Student: The target is an HPt domain-containing protein from Eubacteriales, or possibly one domain of it: MITMEALNTFGAKTEEGLARCLGEESFYLTLVDSAITDEQIKVLIGQIKEGNLEAAFETSHALKGIYANLSLTPLYDTVYKLTEHLRAKEQMDYTPLTDTLLSNMQELMKLAGK

The starting nanobody is: EVQLVESGGGLVQAGGSLRLSCVASGITISNNIMAWYRQPPGNERDWVATILRGDPFYADSVKGRFTVSRDNAKNTLYLQMNSLEPEDTATYYCWDLDNQIWGQGTLVTVSS

Folding the sequences together gives this model.
């Protein structure tokens, strides 16, 4: 189970995320722990590689919502940019953004002992 | 207009089952963190269940008896309540964490 200390080290705005979870720390940490996975990030990367920007938008938009609500700021900042580019269906090199997103999540996975 | 509307409450005997529905309008809930809360008569509102990306989470008091689920095509959140006990008597509320919106509630009364 991820800790508040590890989240703060990662750069999450835990006070904000806790407030969204009605101040209940164990509830907040349970939701955050379930969100610490690179599975959907890898799906997103695959969708972009296939050129399926419609599906990639839907995947990135869903991730953005989760990261925003849990105040996982480093992930949110990156996926926000991805989502806006994908909303516009831009033909560009997404690799700098997807590498950053995946790397940040893998850092968080290490902090969570995953 | 954004709304969550619960239904499916009623009077049921102990040991019985009910399924609650929460229909959303004006928003799409398919990617939202959604929860059920309940307020027993004269008491504070208590957490019951939450769903995140299809992963359910339950309060200890309802684990194994209640199931939260979502039908994205109908924009509806469900709470299947089995093995109901008099202590489950409460007004049940649907809550959308993303939008910070509560429904109006549906009353469940479990008679002994």
């Amino acid at each position: 189970m991820i800790t508040m200390e590890a989240l703060n080290t990662f750069g999450a705005k835990t006070e904000e995320g806790l407030a969204r979870c009605l101040g209940e720390e164990s509830f907040y940490l349970t939701l955050v722990d379930s969100a610490i996975t690179d599975e959907q990030i890898k799906v997103l990367i695959g969708q972009i590689k296939e050129g399926n920007l419609e599906a990639a938008f839907e995947t990135s938009h869903a991730l953005k919502g989760i990261y925003a609500n849990l105040s996982l700021t480093p992930l949110y900042d990156t996926v926000y940019k991805l989502t806006e580019h994908l909303r516009a269906k831009e033909q560009m090199d997404y690799t700098p953004l997807t590498d950053t997103l995946l790397s940040n999540m893998q850092e968080l996975m290490k902090l969570a002992g995953k | 207009e954004v709304q969550l509307v619960e239904s499916g409450g009623g009077l049921v005997q102990a040991g019985g089952s009910l399924r609650l529905s929460c229909v959303a309008s004006g928003i799409t809930i398919s990617n939202n963190i959604m929860a059920w809360y309940r307020q027993p008569p004269g008491n504070e509102r208590d957490w019951v269940a939450t769903i995140l990306r299809g992963d359910p989470f339950y309060a200890d008091s309802v684990k194994g008896r209640f199931t939260v689920s979502r039908d994205n095509a109908k924009n509806t959140l469900y709470l299947q309540m089995n093995s109901l006990e008099p202590e489950d008597t409460a007004t049940y509320y649907c809550w959308d964490l993303d939008n910070q919106i509560w429904g109006q509630g549906t009353l469940v009364t479990v008679s002994s």

Every structure and binding effect here comes from computer prediction, with nothing measured.

With residues numbered sequentially along each chain, the first trial is N32→H in the binder's CDR1. What happens?

Tutor: Predicted affinity rises, and H32 is carried forward. Neither side chain stays in touch with the target. The binder's Q100 now rests against target R20, but the contacts leave the link to this mutation unexplained.

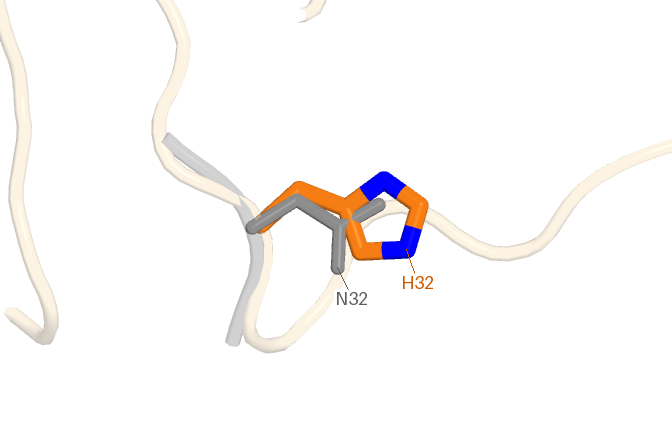
Close-up of N32→H, with the old side chain gray and the new one orange; target residues, blue in these close-ups, are too distant to appear. Each close-up shows one of several predicted models, with close polar atoms joined by dashes; the text follows the consensus of the predictions, so the two can differ.

Student: What about D98→E in CDR3?

Tutor: It is expected to hurt, so the parent stands. D98 hydrogen-bonds to target N69 and, through its backbone, to target R20. E98 loses both bonds and only grazes N69. The charge is unchanged, so the extra methylene probably carries the carboxylate past its partner.

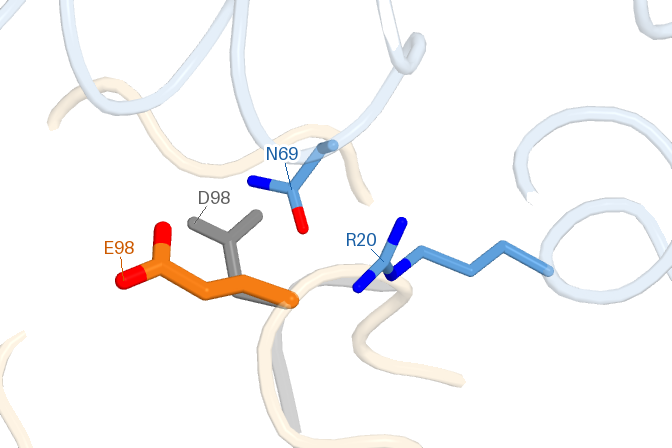
Close-up of D98→E with target R20 and N69.

Student: And L97→V, next door?

Tutor: That design is far less likely to bind, by the model, and is dropped. L97 lies against target N69 and makes a backbone hydrogen bond to target R20. With valine, no reliable binding arrangement emerges. Its shorter side chain, branched close to the backbone, may not fill the space that leucine does.

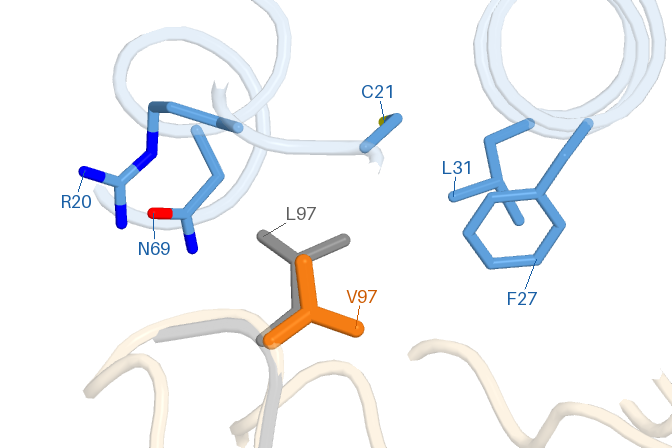
Close-up of L97→V, laid onto the parent's pose, with target R20, C21, F27, L31 and N69.

Student: What does H32→N + N99→D do, in CDR1 and CDR3?

Tutor: Predicted affinity falls sharply, and both are discarded. Neither position holds a lasting contact in the parent, yet the variant cannot be placed on the target with confidence. It undoes the earlier gain at 32, but this trial cannot divide the blame.

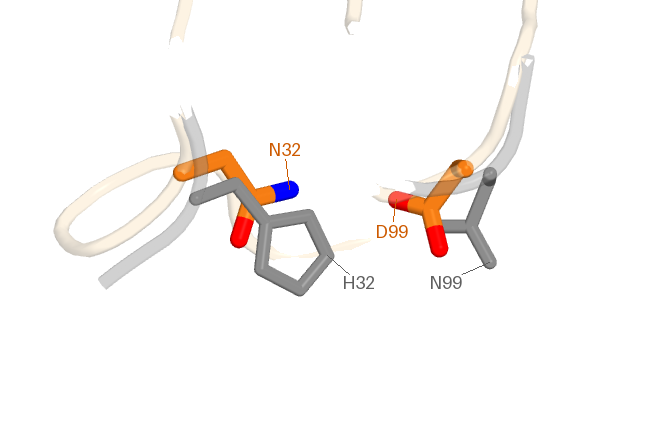
Close-up of H32→N + N99→D, with no target residue near enough to draw.

Student: How does N31→D + F57→L fare?

Tutor: The pair is expected to help and becomes part of the parent. The binder's CDR1 position 31 just brushes target A62, before and after. In CDR2, F57 leans on target T30 and S34, while the smaller L57 keeps only S34. Leucine may sit more comfortably against that helix, but either mutation could be responsible.

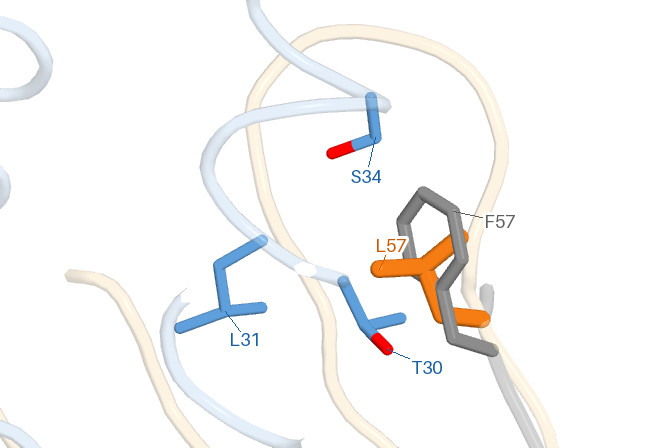
Close-up of F57→L with target T30, L31 and S34.

Student: Then D31→S + L57→F?

Tutor: Predicted affinity falls, so the binder keeps D31 and L57. S31 loses the faint touch on target A62, and F57 regains target T30. The binder's Y37 adds a hydrogen bond to the backbone of target C21, while its W95 leaves target F27. This fits a preference for leucine at 57, though again the mutations are not separated.

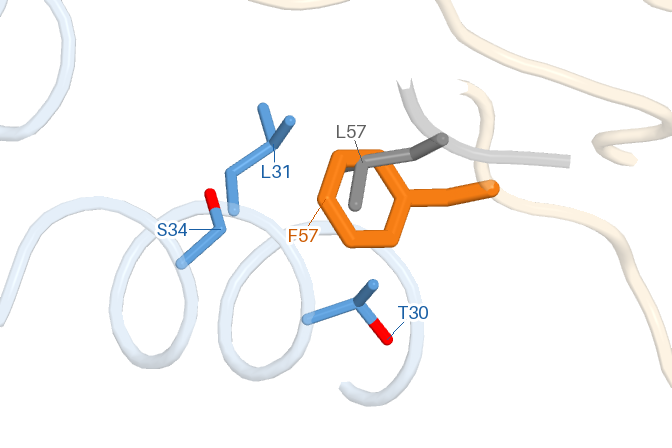
Close-up of L57→F with target T30, L31 and S34.

Student: What comes of L97→D in CDR3?

Tutor: It is expected to hurt badly and is rejected. Leucine's contacts with target R20 and N69 give way to an uncertain placement of the whole binder. Although R20 is positively charged, the site also borders hydrophobic target F27 and L31. Taken with valine, this suggests that both leucine's shape and its nonpolar character matter.

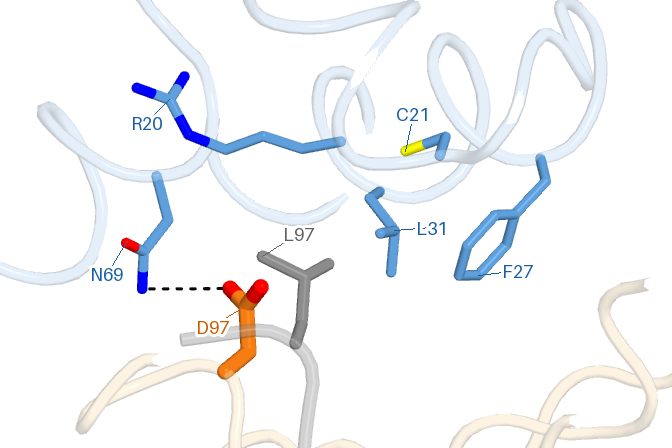
Close-up of L97→D with target R20, C21, F27, L31 and N69.

Student: And T50→D in CDR2?

Tutor: By the model, binding becomes much less likely, so T50 stays. It touches target L31, close to target F27, and the aspartate variant finds no dependable pose. Threonine offers these neighbours a methyl group, whereas a carboxylate would probably shed water with nothing to pair with.

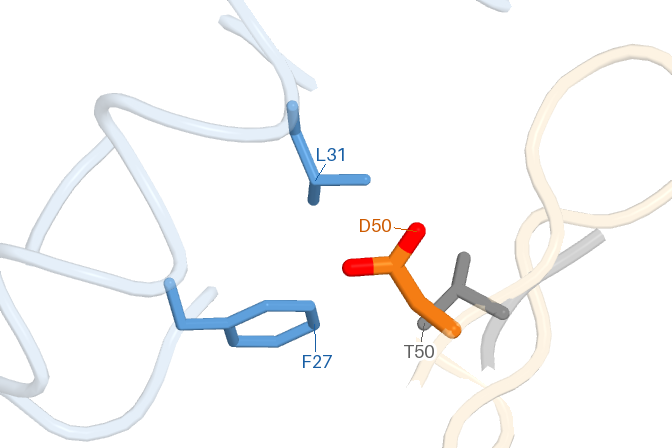
Close-up of T50→D with target F27 and L31.

Student: What happens with L57→F + D98→I?

Tutor: Predicted affinity drops steeply, and the parent is unchanged. F57 spreads over target T30, L31 and S34. I98 still meets target N69, but the hydrogen bonds from 98 to N69 and target R20 disappear. The binder's L97 loses both those partners too, and its W95 trades target F27 for a bond to R20's backbone. I suspect the isoleucine, since earlier F57 designs fare less badly, but it is not isolated.

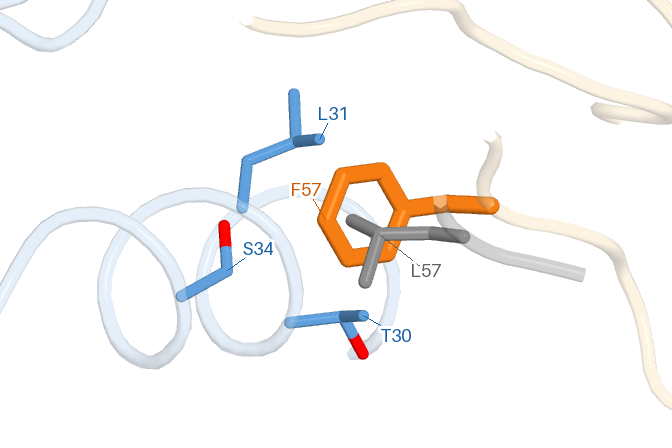
Close-up of L57→F with target T30, L31 and S34.

Student: What about D98→W on its own?

Tutor: This is expected to do substantial harm and is not kept. W98 covers target R20, A68 and N69 and bonds to N69 through its backbone. The binder's D31, I33 and L97 also pick up target H61, L70 and R20, respectively. However, aspartate's original hydrogen bonds go, along with L97's backbone bond to R20 and binder Y37's contact with target L22. The bulky ring seems to buy new contacts by unseating the existing fit.

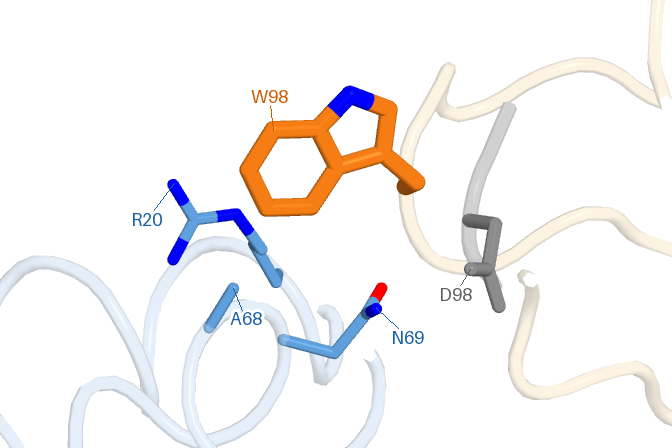
Close-up of D98→W with target R20, A68 and N69.

Student: And N99→D alone?

Tutor: The design is more likely to bind, by the model, so D99 joins the parent. Neither residue engages the target consistently, leaving the gain unexplained by contacts. Aspartate is evidently acceptable here, so the earlier paired loss may reflect removing H32, the combination, or the different parent.

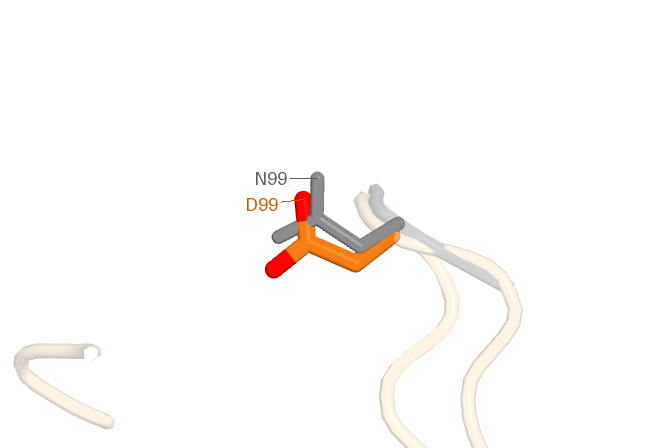
Close-up of N99→D, with no target residue in range.

Student: How does the binder's M34→I in CDR1 turn out?

Tutor: Predicted affinity rises, and I34 is retained. This position usually points into a nanobody's core, and neither residue has a persistent target partner. The binder's A35 now meets target F27, and its W95 bonds to the backbone of target R20. Meanwhile, its L97 leaves target N69 and its Q100 loses a bond to R20's backbone. A change in core packing may be adjusting the binding face.

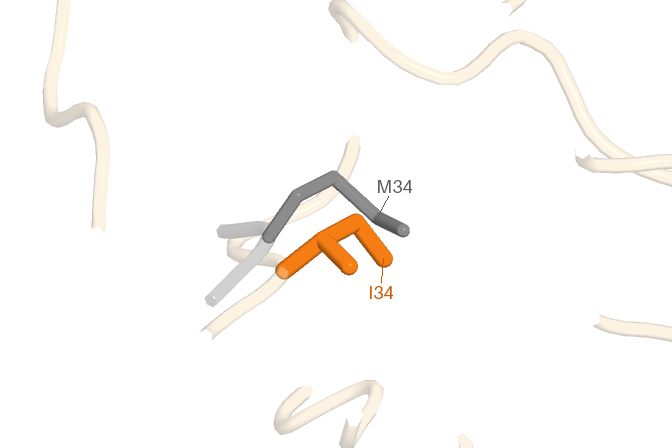
Close-up of M34→I, with no target residue close enough to show.

Student: What does D98→T do?

Tutor: Predicted affinity is essentially unchanged, so the parent keeps D98. Threonine preserves the hydrogen bond to target N69, and the binder's L97 gains contact with target R20. Alongside glutamate, isoleucine and tryptophan, this suggests that 98 needs a short polar side chain, with the charge optional.

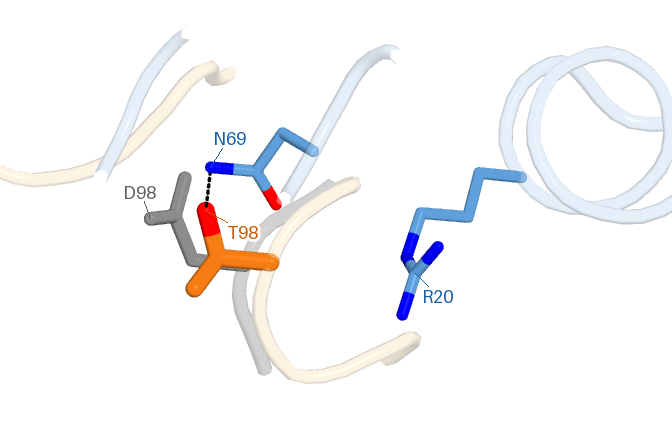
Close-up of D98→T with target R20 and N69.

Student: And R53→I + L57→I, both in CDR2?

Tutor: Together they make binding far less likely, by the model, and neither is kept. I53 still touches target I66 but loses arginine's hydrogen bond to the backbone of target S34. L57 spans target T30, L31 and S34 in this parent, whereas I57 reaches only T30. The binder's L97 also lets go of target R20 and F27. Both isoleucines appear to lack the needed reach, though their shares of the loss are unknown.

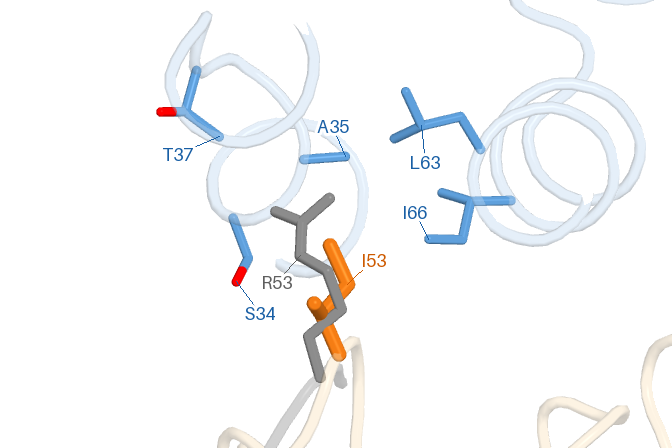
Close-up of R53→I with target S34, A35, T37, L63 and I66.

Student: What about G54→N, in the same loop?

Tutor: It is expected to help, and N54 goes into the parent. Like the glycine, it has no regular contact with the target, but the neighbouring binder D55 gains a hydrogen bond to target S34. Asparagine can adopt turn shapes typical of glycine while being less flexible, so it may steady the loop.

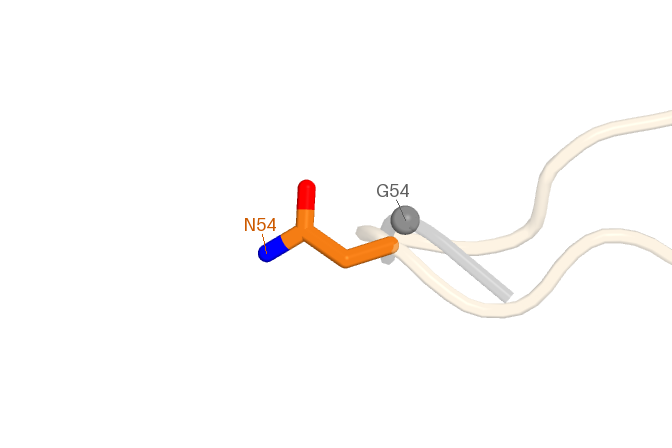
Close-up of G54→N, with no target residue nearby to draw.

Student: How does R53→P fare?

Tutor: There is a large fall in predicted affinity, so R53 remains. Arginine lies along target Q40 and I66, while proline keeps only I66. The binder's L52 swaps its packing against target S34 and A35 for a backbone bond to S34, and its D55 loses the bond to S34. Proline probably both shortens the reach and distorts the loop.

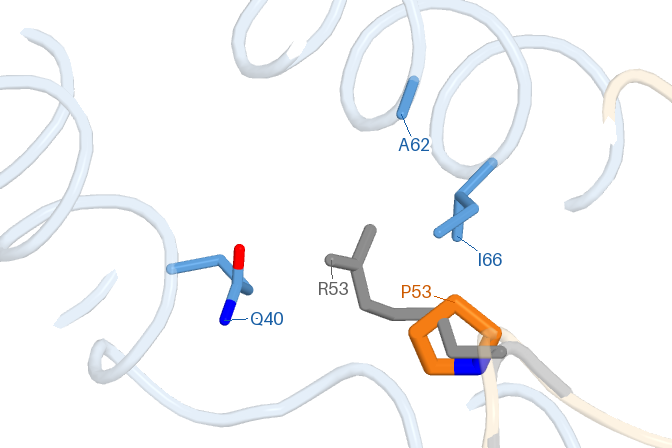
Close-up of R53→P with target Q40, A62 and I66.

Student: And L52→F in CDR2?

Tutor: That is expected to hurt and is set aside. Both side chains contact target L31, S34, A35 and I66. Elsewhere, the binder's Y37 and W47 settle against target E24 and its L97 regains target N69. But W47 loses its backbone bond to E24, binder I33 leaves N69, and binder R53 leaves target Q40. The larger ring may shift the binder in a site that leucine already fills.

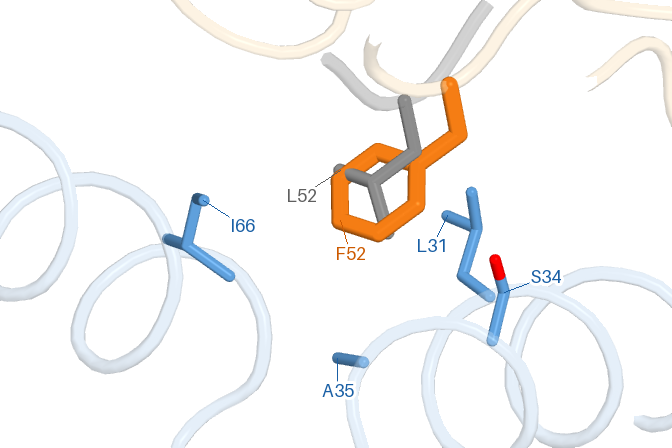
Close-up of L52→F with target L31, S34, A35 and I66.

Student: Which design is best overall?

Tutor: The one carrying N31→D + N32→H + M34→I + G54→N + F57→L + N99→D. It has a confidently modelled interface and is far more likely to bind than the start, by the model: EVQLVESGGGLVQAGGSLRLSCVASGITISDHIIAWYRQPPGNERDWVATILRNDPLYADSVKGRFTVSRDNAKNTLYLQMNSLEPEDTATYYCWDLDDQIWGQGTLVTVSS

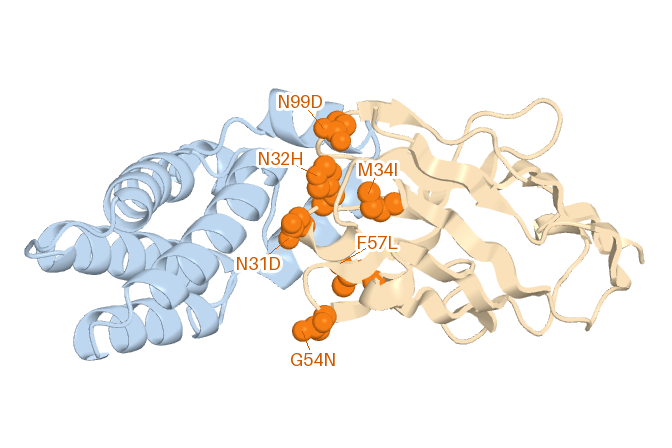
The whole final complex, with the target pale blue, the binder pale orange and side chains that differ from the start as orange spheres.

Student: So what does this target want from a binder?

Tutor: The predictions favor nonpolar cover for target L22, F27 and L31. The binder's Y37, W95 and W102 meet L22, its A35, Y37, W47, T50 and L97 surround F27, and its L52 and L57 meet L31.

In CDR3, they favor leucine at 97 and a short hydrogen-bonding residue, aspartate or threonine, at 98, engaging target R20 and N69. In CDR2, they favor leucine at 52, probably leucine at 57, and the long R53 reaching target Q40 and I66, with D55 bonding to target S34. The binder's H32, I34, N54 and D99 are also favored, apparently for indirect effects.

They argue against aspartate at 50 or 97, valine at 97, longer or bulkier residues at 98, proline at 53 and phenylalanine at 52. On this target, added contacts tend not to raise predicted affinity when they displace the existing hydrogen bonds and close fit.